Side-chain replacements in a nanobody against an archaeal CRM domain protein

The target is a CRM domain-containing protein from Archaea, and the sequence here may be one domain of it. The site spans a helix, the neighbouring strands and several loops, including the C-terminal tail.

Target sequence: MLQQKEIQLGKKGITPEFIKDIENRLEKHRNITLKVGVLKSIRPEGKADVKKYADELVEKLGEKYTVKTLGFSIFLRKWRKARVPKE

The binder is a nanobody (VHH) of 121 residues, which starts as: QVQLVESGGGMVQPGGSLRLSCAASGFTSDPYFDSWVRRAPGKGPEWVSVINFSGGSTSYADSVEGRFTISRDNAKNTLYLQMNSLKPEDTALYYCARRSLYWDEPPNIYWGQGTQVTVSS

Computed backbone of the complex, before any changes:
Amino acid sequence: MLQQKEIQLGKKGITPEFIKDIENRLEKHRNITLKVGVLKSIRPEGKADVKKYADELVEKLGEKYTVKTLGFSIFLRKWRKARVPKE
Amino acid sequence: QVQLVESGGGMVQPGGSLRLSCAASGFTSDPYFDSWVRRAPGKGPEWVSVINFSGGSTSYADSVEGRFTISRDNAKNTLYLQMNSLKPEDTALYYCARRSLYWDEPPNIYWGQGTQVTVSS
């Protein structure tokens, strides 16, 4: 079975429940990349809206997460190690 | 030509207070996470605190929690660290650091030059 590593960001937007779901999925499935599909109805400005959602996600998830956008999707990954800058 | 410049370090007695500042210039308007990192004599870098772009989420190392407060003023492009109840083990070179969380852009961590804090009788 191909893995189900995708969720949809819908009309409710980025709610606390949505953030918690992301956190739980990335904790349960370490070393995966989670794909967040952005529903067409909430991106009338296309990729500019996707960028705004990506910025909000990383802001709310915190320093241990990293993000990438590609097309109309947002990809999220949790860092396994603290990213304390070295010197 | 981005730049981070720390200030506010110095010598204080145990139990004293200091406020460090980090002035940022030349950065884009992207959300950045800012942090304080310190390097004590003979030790490697130690993460002290981190704050998100809005200032709404902060986190601290156990060794400083309750004594140090990170904050930021985005209108002045300045990051702060209020240090209270200072101890000799807080003696270190304190750096501010700024980083992007977008992995498909080079993961750029920008550093200041550091400001020395010495806690001694």

All structures and outcomes here are computed, with each predicted complex judged at its interface, and none is measured. Residues are numbered sequentially along each chain, without an antibody numbering scheme. Each round makes replacements in the working design, meaning the best binder so far, and is compared with it.

Round 1. Binder Y102, in CDR3, lies against target K51, A54 and V67 and hydrogen-bonds to D55. What verdict would you give Y102->A for binding the target?

Prediction: Strongly unfavourable; computed binding drops sharply. The variant cannot be placed reliably on the target. Alanine lacks both the ring and the hydroxyl, which probably removes an anchor between the target's helix and strand. The starting design stays.

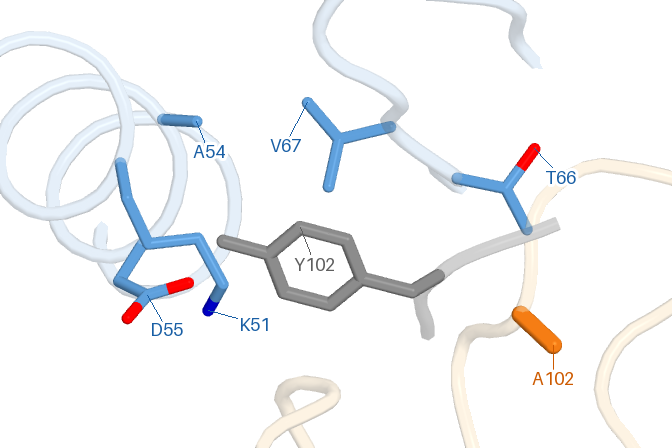
Y102->A beside target K51, A54, D55 and V67, with the old side chain gray, the new one orange and target residues blue. These views use one predicted model apiece and draw its polar contacts as dashes; the text follows the consensus of the predictions, so the two can differ.

Round 2. Binder D30 forms a salt bridge with target K51, binder N52 rests on target E59, and binder R99 grazes target R83. Is the variant with D30->E, N52->H and R99->V a tighter or a looser binder?

Prediction: Much looser, and it is set aside. No dependable arrangement of the complex emerges, so the loss cannot be traced to any one replacement.

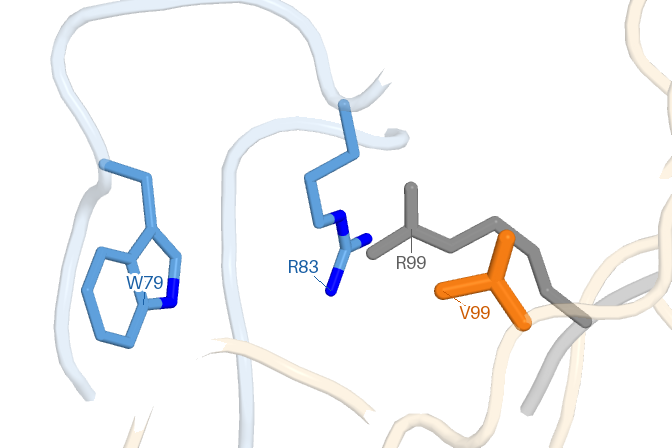
R99->V with target W79 and R83.

Round 3. Binder N52, in CDR2, sits against E59 on the target helix. Does N52->K favour or disfavour binding?

Prediction: It disfavours binding, so N52 stays. The binder's position becomes uncertain. Lysine might seem a natural partner for glutamate, but this spot may need a short polar side chain more than an opposite charge.

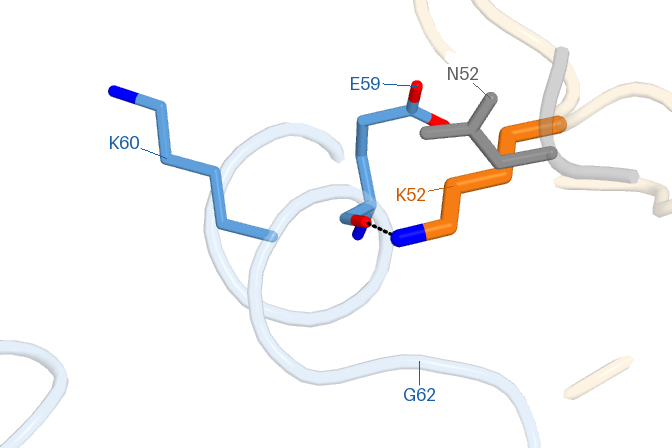
N52->K with target E59, K60 and G62.

Round 4. In CDR3, binder R99 brushes target R83. Binder L101 touches target V58 and E63, while its backbone hydrogen-bonds to target T66 and V67. Do R99->Y and L101->I compromise binding?

Prediction: No, they roughly match the working design, which stays unchanged. Y99 lies along target R83 and bonds to its backbone, and binder Y102 gains a hydrogen bond to target K51. I101 touches target D55, V58 and V67, keeping the V67 backbone bond but losing the one to T66. Gains and losses may cancel.

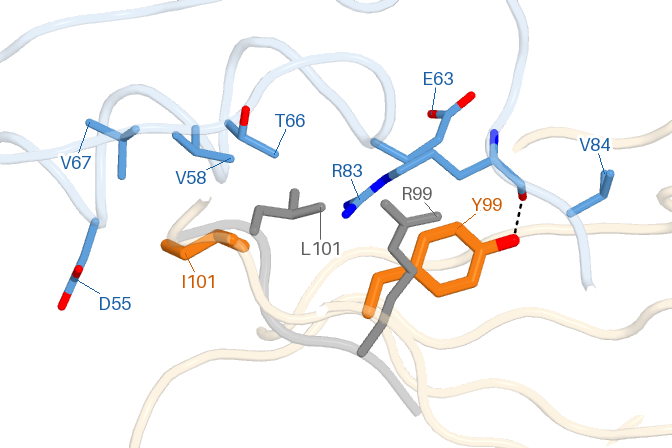
L101->I and R99->Y with target D55, V58, T66, V67 and R83.

Round 5. The ring of binder Y102 sits among target K51, A54 and V67, with a hydrogen bond to D55. Does Y102->I affect how the binder binds?

Prediction: It seems to: modelled binding weakens greatly, and Y102 stays. No trustworthy complex is found. Since isoleucine fails as alanine does, hydrophobicity alone appears insufficient, and the tyrosine's flat ring, its hydroxyl or both probably matter.

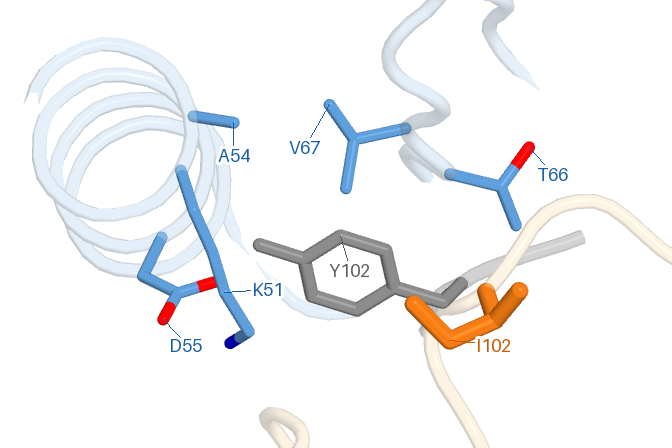
Y102->I with target K51, A54, D55 and V67.

Round 6. Binder F33, in CDR1, covers target V58, E59, G62 and E63. The backbone of binder F53, in CDR2, bonds to target E59, and binder R99 skims target R83. Are F33->S, F53->M and R99->F a help, a hindrance or neither?

Prediction: A major hindrance, and none is kept. The binder has no clear placement. Losing the aromatic cover over the end of the target helix is a plausible cause, but this combination cannot establish it.

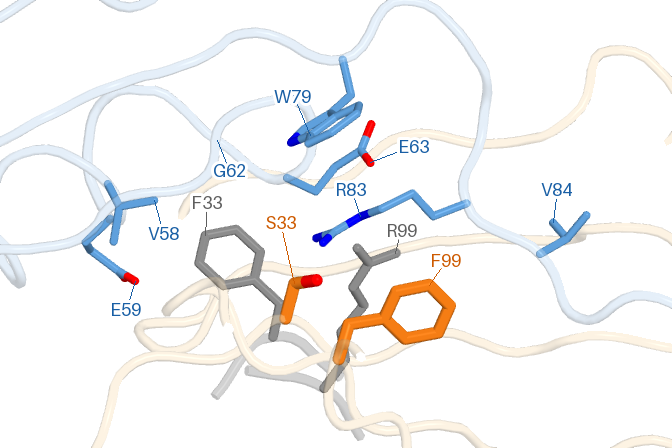
R99->F and F33->S with target V58, E59, G62, E63, W79 and R83.

Round 7. Binder S35, in CDR1, has no lasting target contact. Binder L101 meets target V58 and E63 and makes backbone hydrogen bonds to T66 and V67. What is your verdict on S35->T with L101->V?

Prediction: Favourable; computed binding goes up, and this becomes the working design. T35 also stays out of contact. V101 keeps target V58 and the backbone bonds but leaves E63. Binder N52 gains a bond to the backbone of target E59, while binder W103 loses touch with target T33. A shorter side chain at 101 may let the binder settle better, although neither replacement is tested alone.

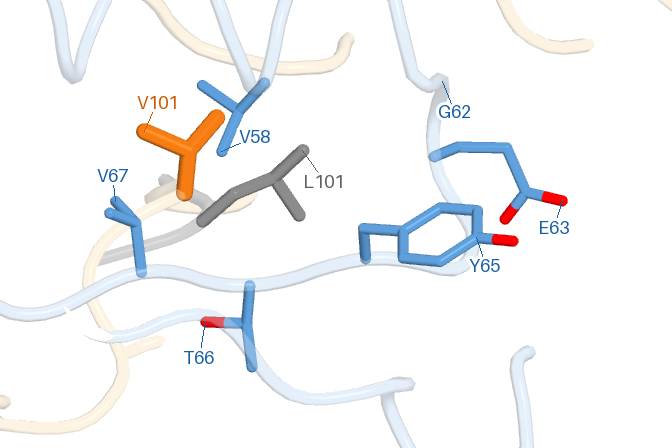
L101->V with target V58, E63, T66 and V67.

Round 8. Binder S54, in CDR2, now hydrogen-bonds to target E59 through both backbone and side chain. Does S54->R give a tighter or a looser binder?

Prediction: Looser, so S54 stays. R54 forms a salt bridge with target E59, but the serine's hydrogen bonds disappear, as do those from binder N52 to E59. Binder W47 also parts from target R83. The new charge pair seems a poor exchange for a close network of short polar groups.

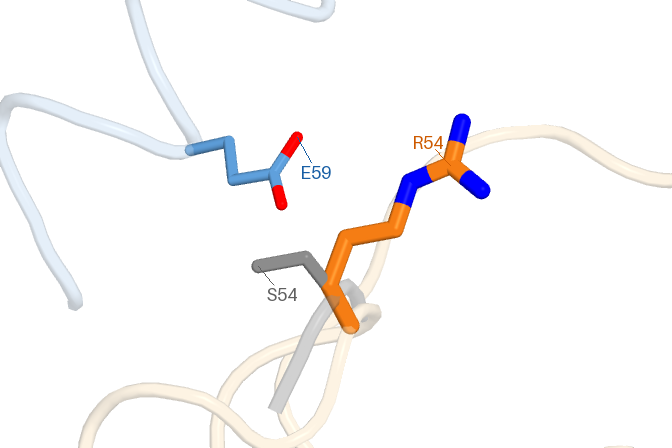
S54->R with target E59.

Round 9. Binder F33 touches target G62 and E63, and the backbone of binder F53 bonds to target E59. Binder W103, in CDR3, spreads over target T66, V67, K68, F75, L76 and R77, with backbone bonds to T66 and V67. Do F33->Y, F53->R and W103->D favour or disfavour binding?

Prediction: They disfavour it heavily and are dropped. The modelled complex is too uncertain to read. A small, charged aspartate is unlikely to cover the strands as tryptophan does, though the other replacements may contribute.

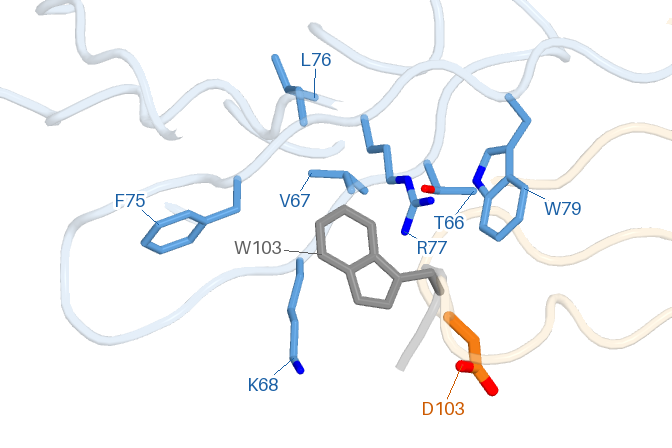
W103->D with target T66, V67, K68, F75, L76 and R77.

Round 10. Binder W103 spans the target strands, while binder D104 leans on target K68 and binder N108 just reaches target K81. Do W103->F, D104->S and N108->Y, all in CDR3, compromise binding?

Prediction: Yes, severely, and the working design stands. F103 no longer reaches target L76 or R77, and both it and binder V101 lose their backbone bonds to target T66. S104 still meets target K68, while Y108 finds no stable partner. New contacts from binder V37 and I109 to target P85 do not compensate. The smaller ring may loosen the loop's seating, but its effect is not isolated.

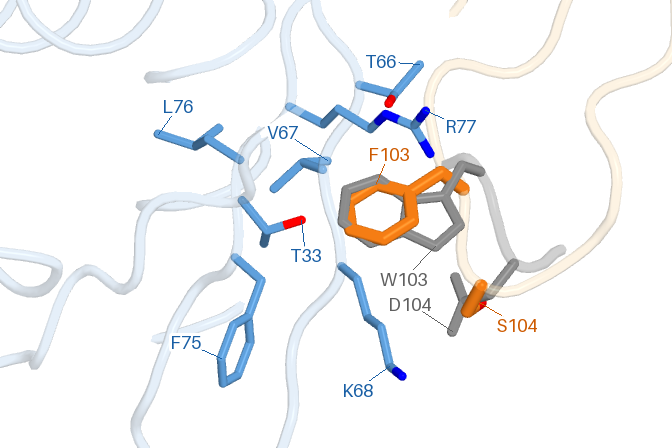
W103->F and D104->S with target T66, K68, F75, L76 and R77.

Round 11. Binder F33 rests on target G62 and E63, and binder F53 offers a backbone bond to target E59. Do F33->Y and F53->I affect binding?

Prediction: They seem to: expected binding weakens, and neither is kept. Y33 adds hydrogen bonds to the backbone of target G62 and Y65. However, I53 loses its backbone bond and only grazes target D55 and E59, and binder N52 no longer nestles against E59. The branched isoleucine may disturb CDR2, or the tyrosine may shift the fit despite its new bonds.

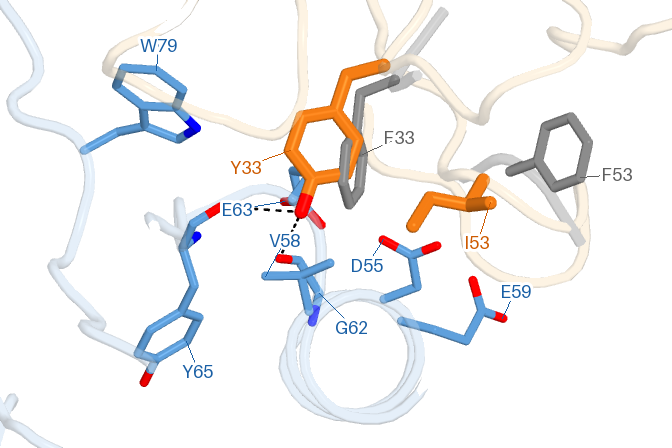
F33->Y and F53->I with target D55, E59, G62, E63 and Y65.

Round 12. Binder F53 engages target E59 through its own backbone. Is F53->Y a help, a hindrance or neither?

Prediction: Neither, really, so F53 stays. Y53 makes the same backbone bond. The ring probably preserves the loop's shape, while the added hydroxyl finds no target partner.

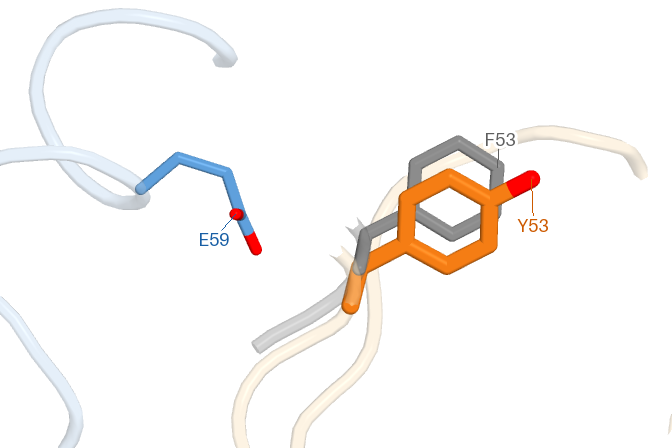
F53->Y with target E59.

Round 13. Binder D104 lies against K68 on a target strand. What verdict would you give D104->R?

Prediction: Unfavourable; computed binding goes down, and D104 stays. R104 holds no consistent target contact. Putting a positive side chain beside the lysine probably turns attraction into repulsion.

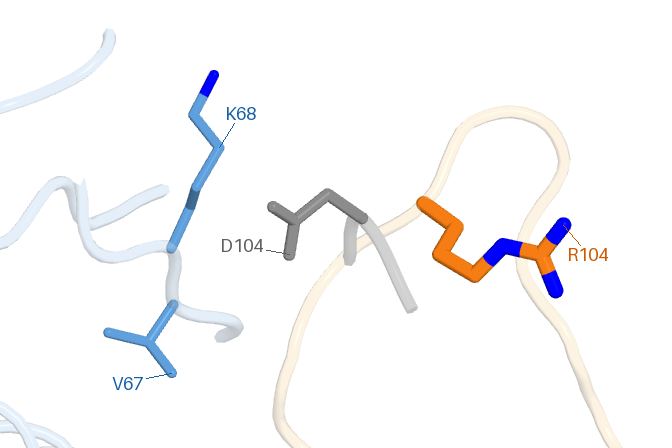
D104->R with target V67 and K68.

Round 14. In the working design, binder R99 forms a salt bridge with target E63, bonds to its backbone and rests on target W79. Does R99->Y alone make the binder tighter or looser?

Prediction: Looser, so R99 stays. Y99 turns to target R83, touching it and bonding to its backbone. Binder P45 gains contact with target P85, but binder W47 loses target R83 and binder N52 loses its bond to the target E59 backbone. Arginine's links to E63 seem worth more than the substitutes. Round 4 has no such links to lose, and also changes position 101, which may explain its neutral outcome.

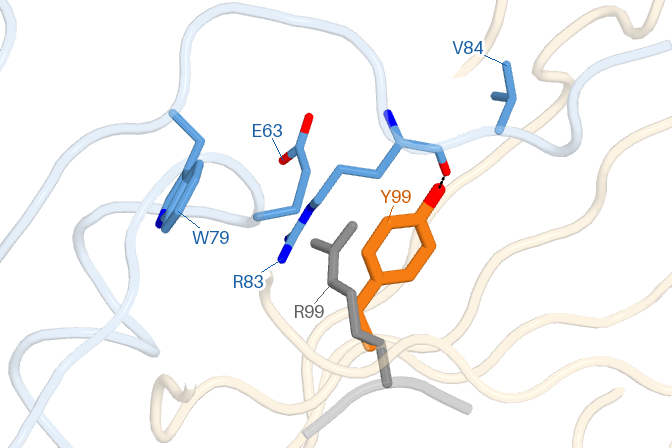
R99->Y with target E63, W79, R83 and V84.

Round 15. Binder V101 touches target V58, and its backbone bonds to target T66 and V67. Does V101->A favour or disfavour binding?

Prediction: It favours binding, and A101 joins the working design. Alanine keeps all those interactions. Elsewhere, binder F33, P45 and W111 gain contact with target V58, P85 and V84, respectively. This position seems to work mainly through its backbone, with a small side chain letting the surrounding surfaces close together.

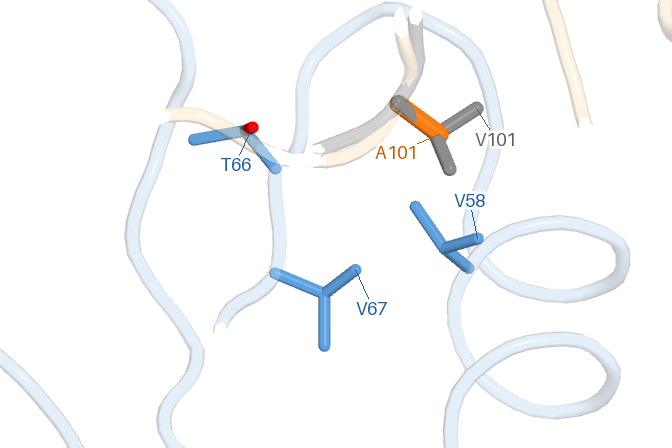
V101->A with target V58, T66 and V67.

Round 16. Binder P31, in CDR1, touches target D55, while binder T35 and S57 have no persistent target contacts. Do P31->V, T35->S and S57->K compromise binding?

Prediction: No, they improve it, and all are carried forward. V31 touches target E59 as well as D55, and K57 reaches from CDR2 to target K60, L61 and G62. S35 remains out of contact. Binder Y102 gains contact with target K51, while binder W111 leaves target V84. Wider coverage of the helix is the likely benefit, though no single replacement can take the credit.

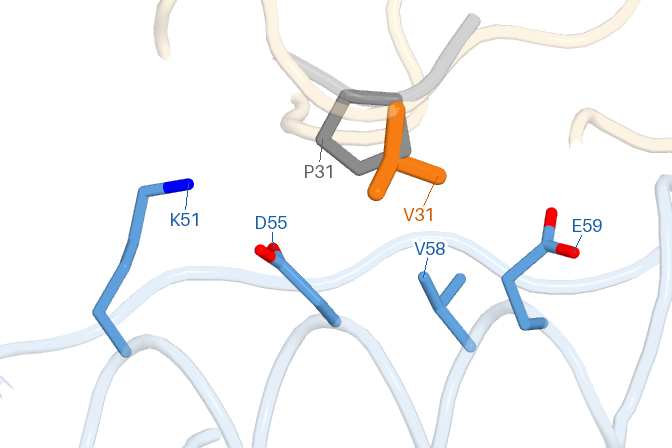
P31->V with target K51, D55, V58 and E59.

Round 17. Binder V31 lies on target D55 and E59, and the backbone of binder F53 bonds to E59. Binder R99 bonds to the backbone of target E63 and Y65 and leans on W79. Do V31->G, F53->W and R99->T affect binding?

Prediction: They seem to: modelled binding weakens greatly, and none is kept. W53 retains the backbone bond, but G31 only skims target D55 and V58, and T99 hardly reaches target R83. Binder D30 loses its salt bridge to target K51, and binder W47 and N108 part from target R83 and W79. Binder D30 and Y102 gain other contacts around target K51 and D55, to little avail. Shortening positions 31 and 99 probably strips away support, though the bulkier W53 may also contribute.

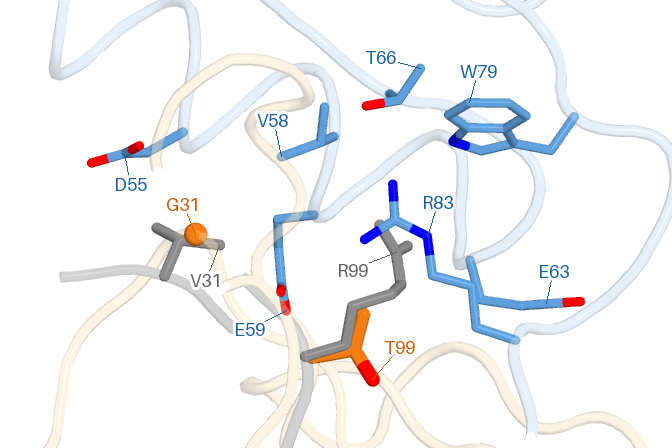
R99->T and V31->G with target D55, V58, E59, E63, W79 and R83.

The best design overall is the one from round 16, predicted to bind far better than the start. Its net replacements are P31->V, S57->K and L101->A, since position 35 has returned to serine.

Final sequence: QVQLVESGGGMVQPGGSLRLSCAASGFTSDVYFDSWVRRAPGKGPEWVSVINFSGGKTSYADSVEGRFTISRDNAKNTLYLQMNSLKPEDTALYYCARRSAYWDEPPNIYWGQGTQVTVSS

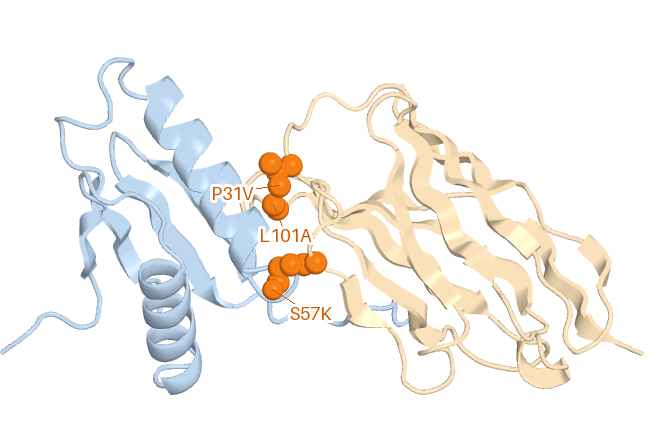
The whole final complex, with the target pale blue, the binder pale orange and the side chains that differ from the start as orange spheres.

The predictions favour a binder whose CDR3 backbone pairs with the target strand at T66 and V67. On the binder, they favour a small residue at 101, tyrosine at 102 to bridge helix and strand, tryptophan at 103 to cover the strands, and aspartate at 104 beside target K68. Arginine at binder position 99 suits the area around target E63 and W79.

Along the target helix, they favour short polar residues at binder positions 52 and 54 to hydrogen-bond with target E59, and phenylalanine or tyrosine at binder position 53. Binder D30, V31, F33 and K57 complete this face, although the evidence for them, as for W103, comes from combined replacements.

The predictions argue against alanine or isoleucine at binder position 102, extra bulk at 101, and long positive side chains at 52, 54 or 104. Even beside an acidic target residue, they favour keeping a close hydrogen-bond network over adding an opposite charge.